# A minibinder against a helical face of molybdenum cofactor cytidylyltransferase

The site posed a problem of mixed chemistry. On this face of the molybdenum cofactor cytidylyltransferase from Reichenbachiella, a helix presented two phenylalanines among several glutamates. A binder had to cover oily rings while accommodating neighbouring negative charges, which are costly to remove from water. The structures described here, and every gain, loss or neutral effect, were computational estimates rather than measurements.

Target sequence: MSTSPTILILAAGSSSRLGQPKQLLHFKGKTLIENVVKTASSLSNEVFVILGSSHEKIAPMVPHASAKITYFEEWQQGMGSTISFGVQQILNQDRYTKNILILLCDQLHVTEQILTELIFFHEESDHLITACGYDKSYGAPAIFNRKTFLDLLNLHGEQGAKKVIQKHFKSTQIISYPEAQVDIDTPQDLALLK

Starting sequence of the 90-residue minibinder: MIHIPEPGRAITAAESAAVLAAANGEISSIPVSVDGEEVRAERVRFLGRWVVPVALDDRGREQPVALARRQDDGRYVVMRRYSPDDRRDR

The binder met this face mainly with side chains from its strands. Each step edited the best design so far, called the template, and was compared with it.

## The binder's C-terminal strand and tail

Step 1 changed methionine 79 to arginine, and predicted affinity turned out lower. Both side chains only grazed the target's Gln113, so the contacts did not explain the loss. The starting design remained the template.

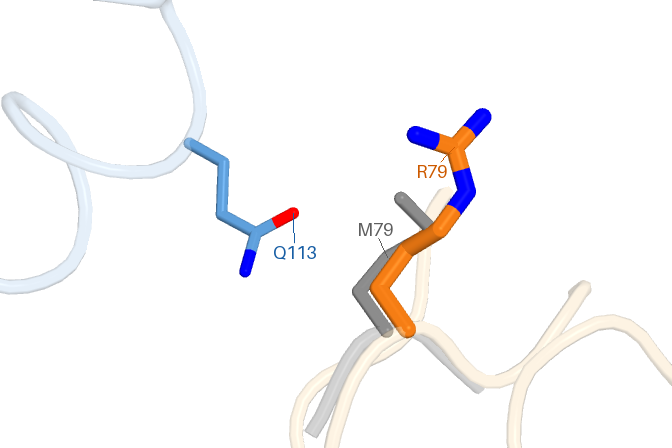
Methionine 79 (gray) to arginine (orange), beside the target's Gln113 (blue). Throughout, dashed lines are the polar contacts of just the one model drawn; the text counts only contacts that most of the models share.

In step 2, arginine 90 to isoleucine kept modelled binding about steady. Arg90 had brushed the target's Phe121, Gln173 and Ile175. Ile90 rested against the target's Ile174 and Ser176 and formed a backbone-to-backbone hydrogen bond with Ile174. The cost of ordering a flexible tail may have offset these contacts. The edit was not kept.

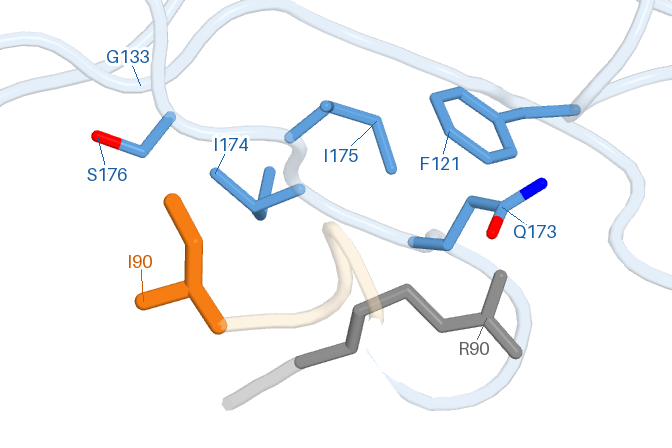
Arginine 90 to isoleucine, with the target's Phe121 and Gln173 through Ser176.

Step 3 combined methionine 79 to histidine, tyrosine 82 to asparagine and arginine 90 to isoleucine, and was predicted to reduce affinity greatly. The variant could not be placed reliably and was dropped. Tyr82 had hydrogen-bonded to the target's Glu117 and leaned on its Phe121, a double role that short asparagine probably could not fill, although the histidine may also have mattered.

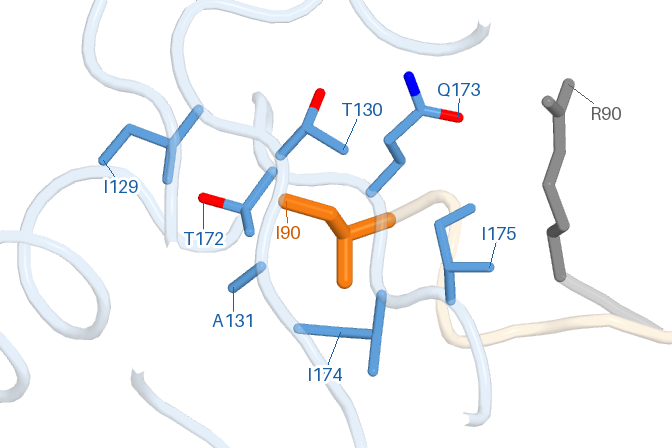
Arginine 90 to isoleucine, with the variant laid onto the template's pose near the target's Gln173, Ile174 and Ile175.

## The region around the target's Glu123 and Glu124

Step 4 evaluated arginine 45 to tyrosine, tyrosine 82 to glycine and arginine 90 to leucine, and gave a far looser predicted binder. Arg45 had lain against the target's Phe120 and formed salt bridges with its Glu123 and Glu124. The edits removed that charge along with the ring of Tyr82, but no dependable complex emerged and the blame could not be divided. None was kept.

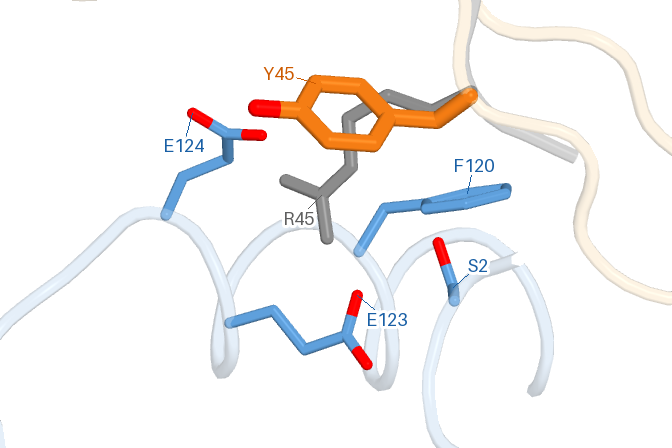
Arginine 45 to tyrosine, overlaid on the template's pose beside the target's Phe120, Glu123 and Glu124.

In step 5, the lone change of arginine 45 to glutamine sharply decreased computed affinity. The variant's position on the target was uncertain. Glutamine can donate hydrogen bonds but is shorter and neutral, which suggested that the target's glutamates called for arginine's reach and charge. Arg45 stayed.

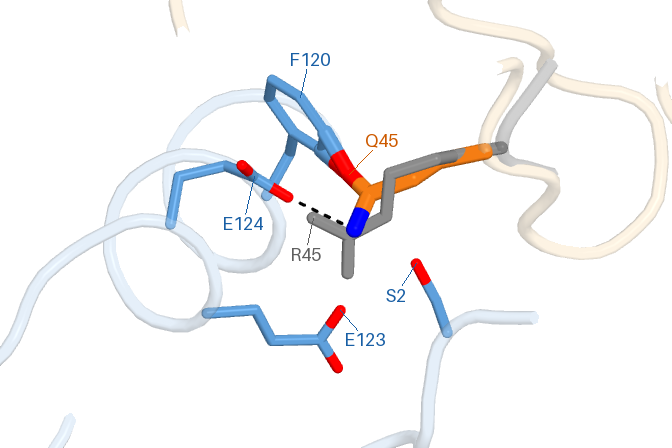
Arginine 45 to glutamine, with the target's Phe120, Glu123 and Glu124.

Step 6 took arginine 45 to isoleucine, phenylalanine 46 to glutamine and leucine 67 to proline. Relative to the template, predicted affinity was greatly lowered, with no clear binding arrangement. Phe46 had touched the target's Met1, and Leu67 its Gln113 and Glu117. Beyond the loss of Arg45's charge, proline could have distorted its strand, since it lacks a backbone hydrogen-bond donor. The set was discarded.

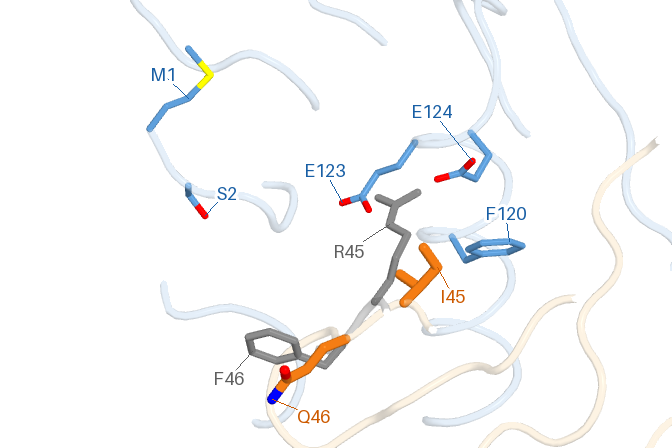
Arginine 45 to isoleucine and phenylalanine 46 to glutamine, with the target's Met1, Ser2, Phe120, Glu123 and Glu124.

## The region around the target's Glu112 and Gln113

Predicted affinity following step 7, leucine 67 to histidine, turned out far lower. Leu67 had fitted against the target's Gln113 and Glu117, whose polar tips sit on hydrocarbon stems. A rigid, polar ring plausibly suited that surface less well, though the new complex was too uncertain to show it. Leu67 stayed.

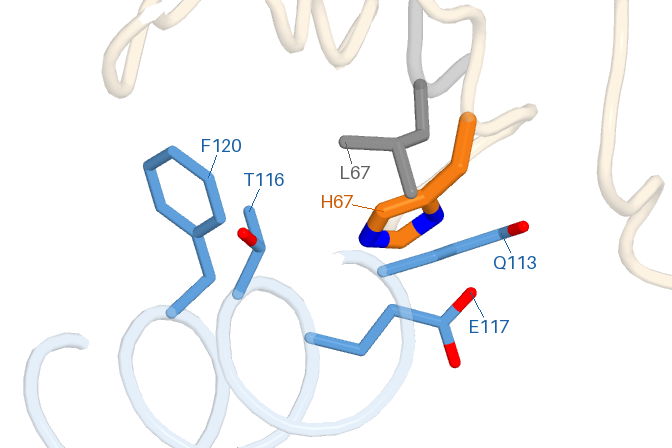
Leucine 67 to histidine, with the target's Gln113, Thr116, Glu117 and Phe120.

In step 8, tryptophan 50 to asparagine lowered modelled binding severely and was rejected. Trp50 had spread across the target's Glu112, Gln113 and Thr116 while hydrogen-bonding to Glu112. The variant found no convincing placement, perhaps because asparagine retained a donor but little of the indole's broad surface.

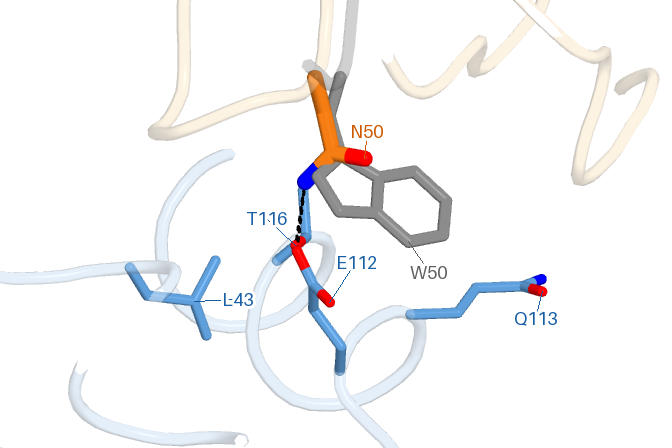
Tryptophan 50 to asparagine, with the target's Leu43, Glu112, Gln113 and Thr116.

Step 9, arginine 49 to tyrosine, was predicted to reduce affinity greatly. Arg49 sat in a loop without any lasting target contact, and the variant's placement was unreliable, so the contacts offered no explanation. Loop shape or long-range attraction to the acidic face may have been involved. Arg49 stayed.

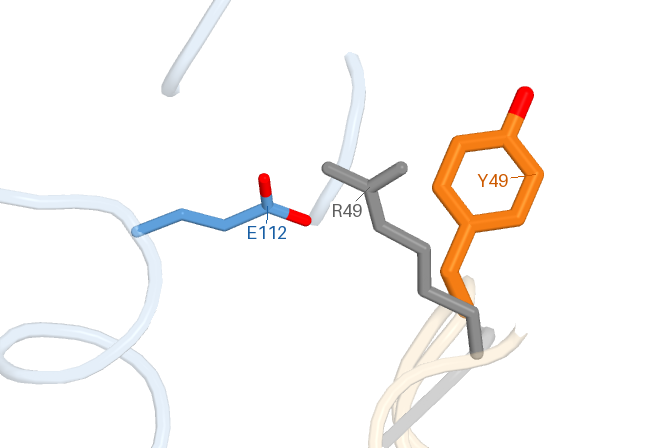
Arginine 49 to tyrosine, with the target's Glu112.

Step 10 evaluated methionine 79 to leucine, and the result was a far looser predicted binder with no trustworthy bound structure. Met79's glancing contact with the target's Gln113 could hardly account for this, which left an effect on the binder's own packing as one possibility. The template was unchanged.

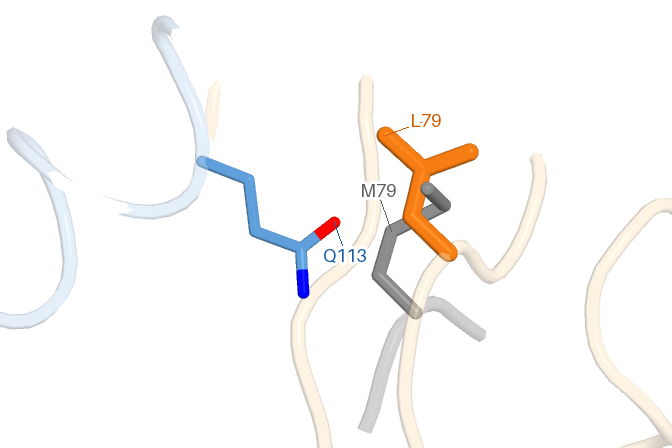
Methionine 79 to leucine, with the target's Gln113.

## The binder's second strand and adjoining loop

In step 11, arginine 45 to glutamate, phenylalanine 46 to methionine and tyrosine 82 to lysine together decreased computed affinity steeply. The binding geometry was unresolved, but in the template's orientation Glu45 would have faced the target's Glu123 and Glu124. Repulsion was a likely contributor, inseparable from the removal of two aromatic rings. None was carried forward.

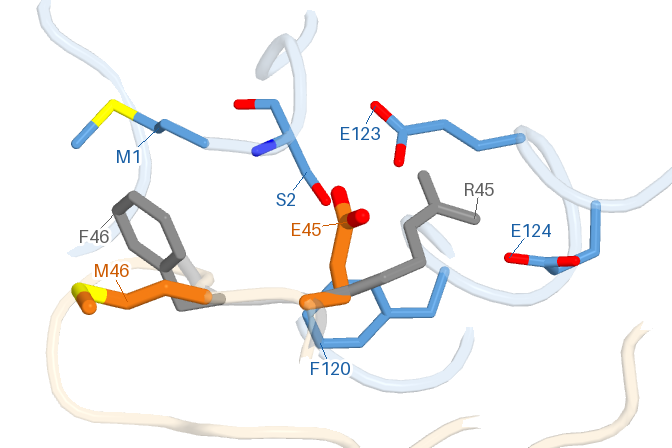
Arginine 45 to glutamate and phenylalanine 46 to methionine, laid onto the template's pose near the target's Met1, Phe120, Glu123 and Glu124.

Step 12 took arginine 45 to isoleucine alone. Predicted affinity was greatly lowered, and no reliable complex formed in the model. Isoleucine offered hydrocarbon for the target's Phe120 but nothing for its glutamates. Every replacement tried at this position had removed the positive charge, the simplest common explanation for the losses. Arg45 stayed.

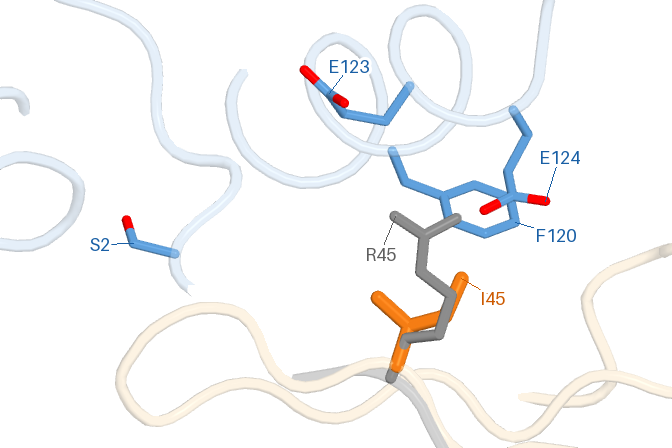
Arginine 45 to isoleucine, with the target's Phe120, Glu123 and Glu124.

Step 13 joined glycine 48 to methionine, methionine 79 to arginine and aspartate 89 to arginine, and predicted affinity turned out higher. Where Gly48 had made no lasting contact, Met48 reached the target's Leu43 and Ser44, and Trp50 gained a hydrogen bond to the target's Thr116. Arg79 only grazed the target's Gln113, and position 89 remained uninvolved.

Because Arg79 alone had been unfavourable, the new hydrophobic contact was a plausible source of the gain. However, Met48 was never tested alone, and the added positive charge might also have suited the acidic face. All three edits entered the template.

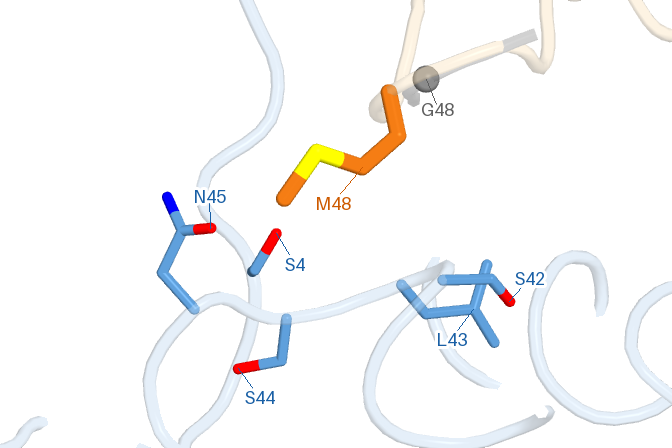
Glycine 48 to methionine, with the target's Ser42, Leu43, Ser44 and Asn45.

In step 14, phenylalanine 46 to arginine raised modelled binding. Contact with the target's Met1 disappeared, while the backbone-to-backbone hydrogen bond with its Ser2 survived. No new contact explained the gain, although arginine may have been better solvated at this edge or drawn toward the acidic surface. Arg46 joined the template.

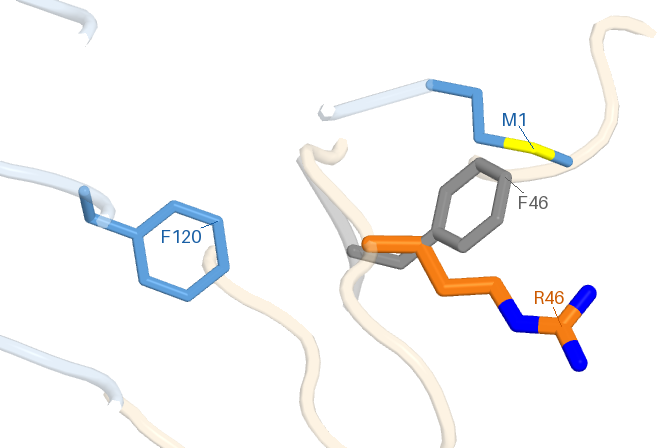
Phenylalanine 46 to arginine, with the target's Met1 and Phe120.

## The side chains over the target's Thr116 and Phe120

Step 15, tryptophan 50 to tyrosine, was predicted to reduce affinity greatly. Tyr50 still hydrogen-bonded to the target's Glu112 and touched its Leu43, Glu112 and Thr116, but lacked the hydrogen bond to Thr116 and the contact with Gln113. Met48 also parted from the target's Ser44, and Leu67 from its Glu117. An aromatic ring with a donor was apparently insufficient without the indole's size and geometry. Trp50 stayed.

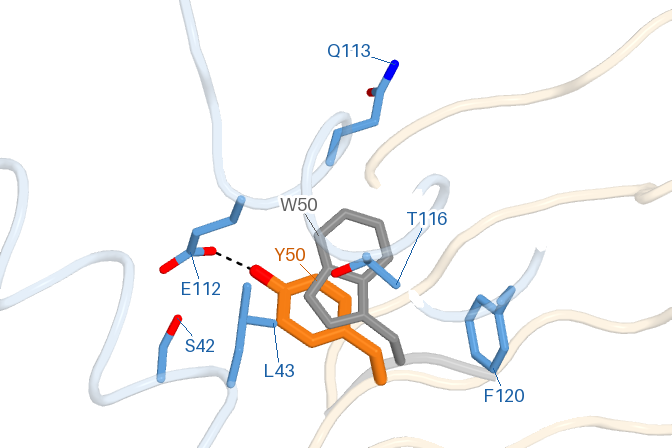
Tryptophan 50 to tyrosine, with the target's Leu43, Glu112, Gln113 and Thr116.

Step 16 evaluated leucine 47 to isoleucine, and gave a tighter predicted binder. Ile47 kept leucine's contacts with the target's Thr116, Ile119 and Phe120 but left its Ser4. Elsewhere, the binder's Val54 and Pro64 closed onto the target's Phe120, and Arg43 gained a salt bridge to its Glu124. Arg45 lost a hydrogen bond to the backbone of that same Phe120, and Met48 lost contact with the target's Ser44.

Isoleucine branches next to the backbone and generally favours strands, so it may have reseated the sheet against the helix. The edit was carried forward.

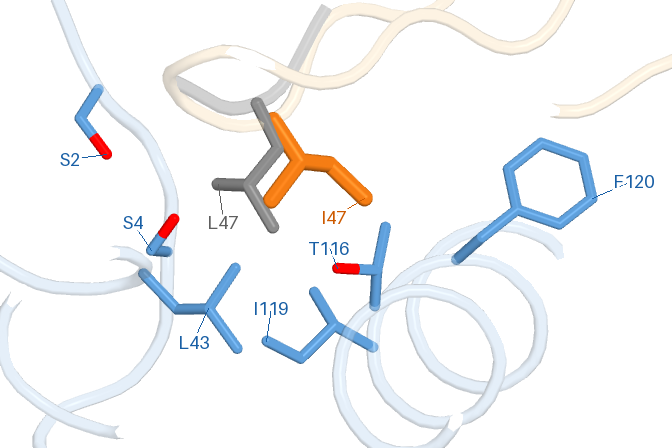
Leucine 47 to isoleucine, with the target's Ser4, Thr116, Ile119 and Phe120.

In step 17, the change of tryptophan 50 to threonine sharply decreased computed affinity. Thr50 retained only the hydrogen bond to the target's Glu112. Met48 picked up the target's Ser44 and Asn45, and Leu67 its Thr116, but Ile47 left that threonine, and Arg43 and Arg45 lost their salt bridges to the target's Glu124 and Glu123. The large ring thus seemed to position the whole sheet, and Trp50 was retained.

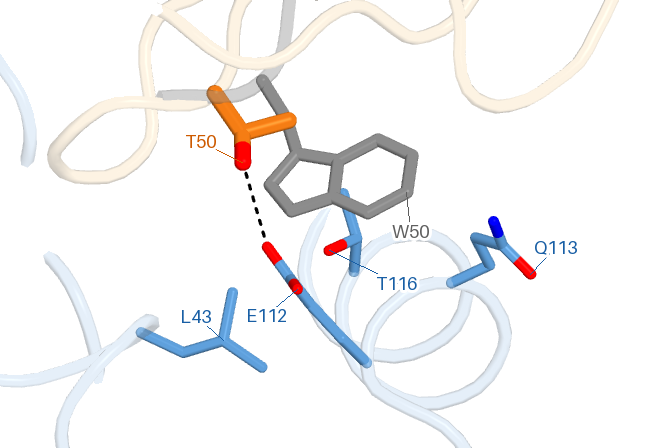
Tryptophan 50 to threonine, with the target's Leu43, Glu112, Gln113 and Thr116.

Step 18 took valine 52 to lysine, proline 64 to alanine and arginine 80 to glutamine. Relative to the template, predicted affinity was lowered. Lys52 kept valine's contact with the target's Phe120 and formed a salt bridge to its Glu124. Ala64, however, lost proline's contacts with the target's Phe120 and Phe121, and Gln80 exchanged a salt bridge with its Glu117 for a faint touch on its Gln113.

Arg45 gained packing against the target's Glu124 and Leu67 against its Phe120, but Arg43 and Arg45 lost their salt bridges and Ile47 left the target's Thr116. The new charge pair apparently did not repay these losses, though no edit could be singled out. The set was dropped.

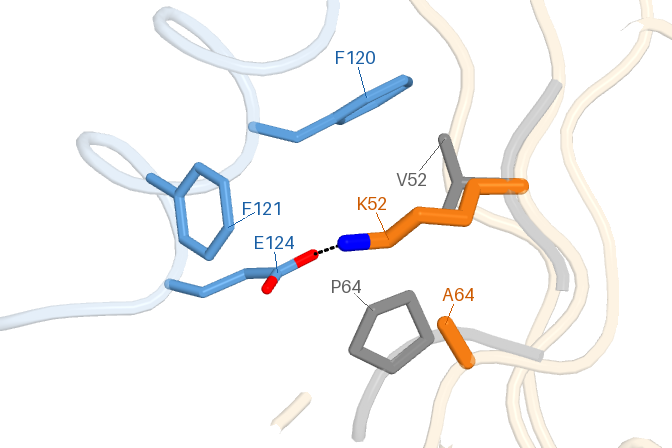
Valine 52 to lysine and proline 64 to alanine, with the target's Phe120, Phe121 and Glu124.

## The whole interface

The best design was the template from step 16, which ranked far above the start and had a confidently predicted interface. It carried phenylalanine 46 to arginine, leucine 47 to isoleucine, glycine 48 to methionine, methionine 79 to arginine and aspartate 89 to arginine.

Final sequence: MIHIPEPGRAITAAESAAVLAAANGEISSIPVSVDGEEVRAERVRRIMRWVVPVALDDRGREQPVALARRQDDGRYVVRRRYSPDDRRRR

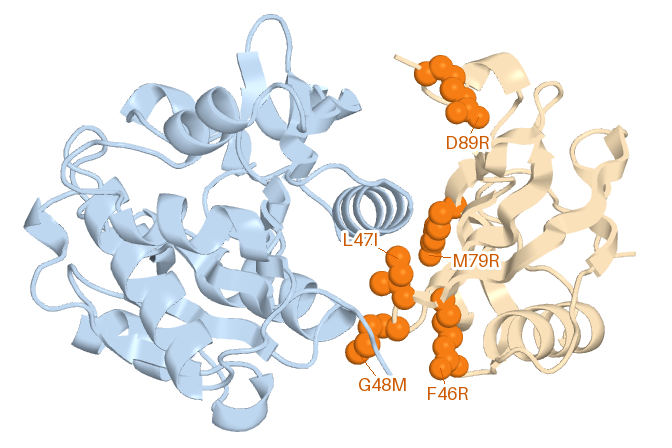
The final complex, with the target pale blue, the binder pale orange and the side chains that differ from the start as orange spheres.

The predictions favoured a nonpolar centre, with the binder's Ile47, Val52, Val54 and Pro64 around the target's Phe120. Beside it, they favoured tryptophan at binder position 50, covering and hydrogen-bonding to the target's Glu112 and Thr116, and leucine at 67, against its Gln113 and Glu117. Met48 extended the cover to the target's Ser42 and Leu43, and arginine was preferred to phenylalanine at binder position 46.

Around this centre, the favoured design used long, positive side chains. Its Arg43, Arg45, Arg69 and Arg80 paired with the target's Glu124, Glu123, Glu112 and Glu117 respectively, and its Tyr82 also hydrogen-bonded to that last glutamate. The binder's Glu62 remained near the target's Glu124, a possible repulsion that went untested.

The predictions argued against removing the charge at binder position 45, shrinking the ring at 50, or replacing the leucine at 67 with polar histidine. They also cautioned against treating positions such as 49 and 79 as free to change merely because they made little contact with the target.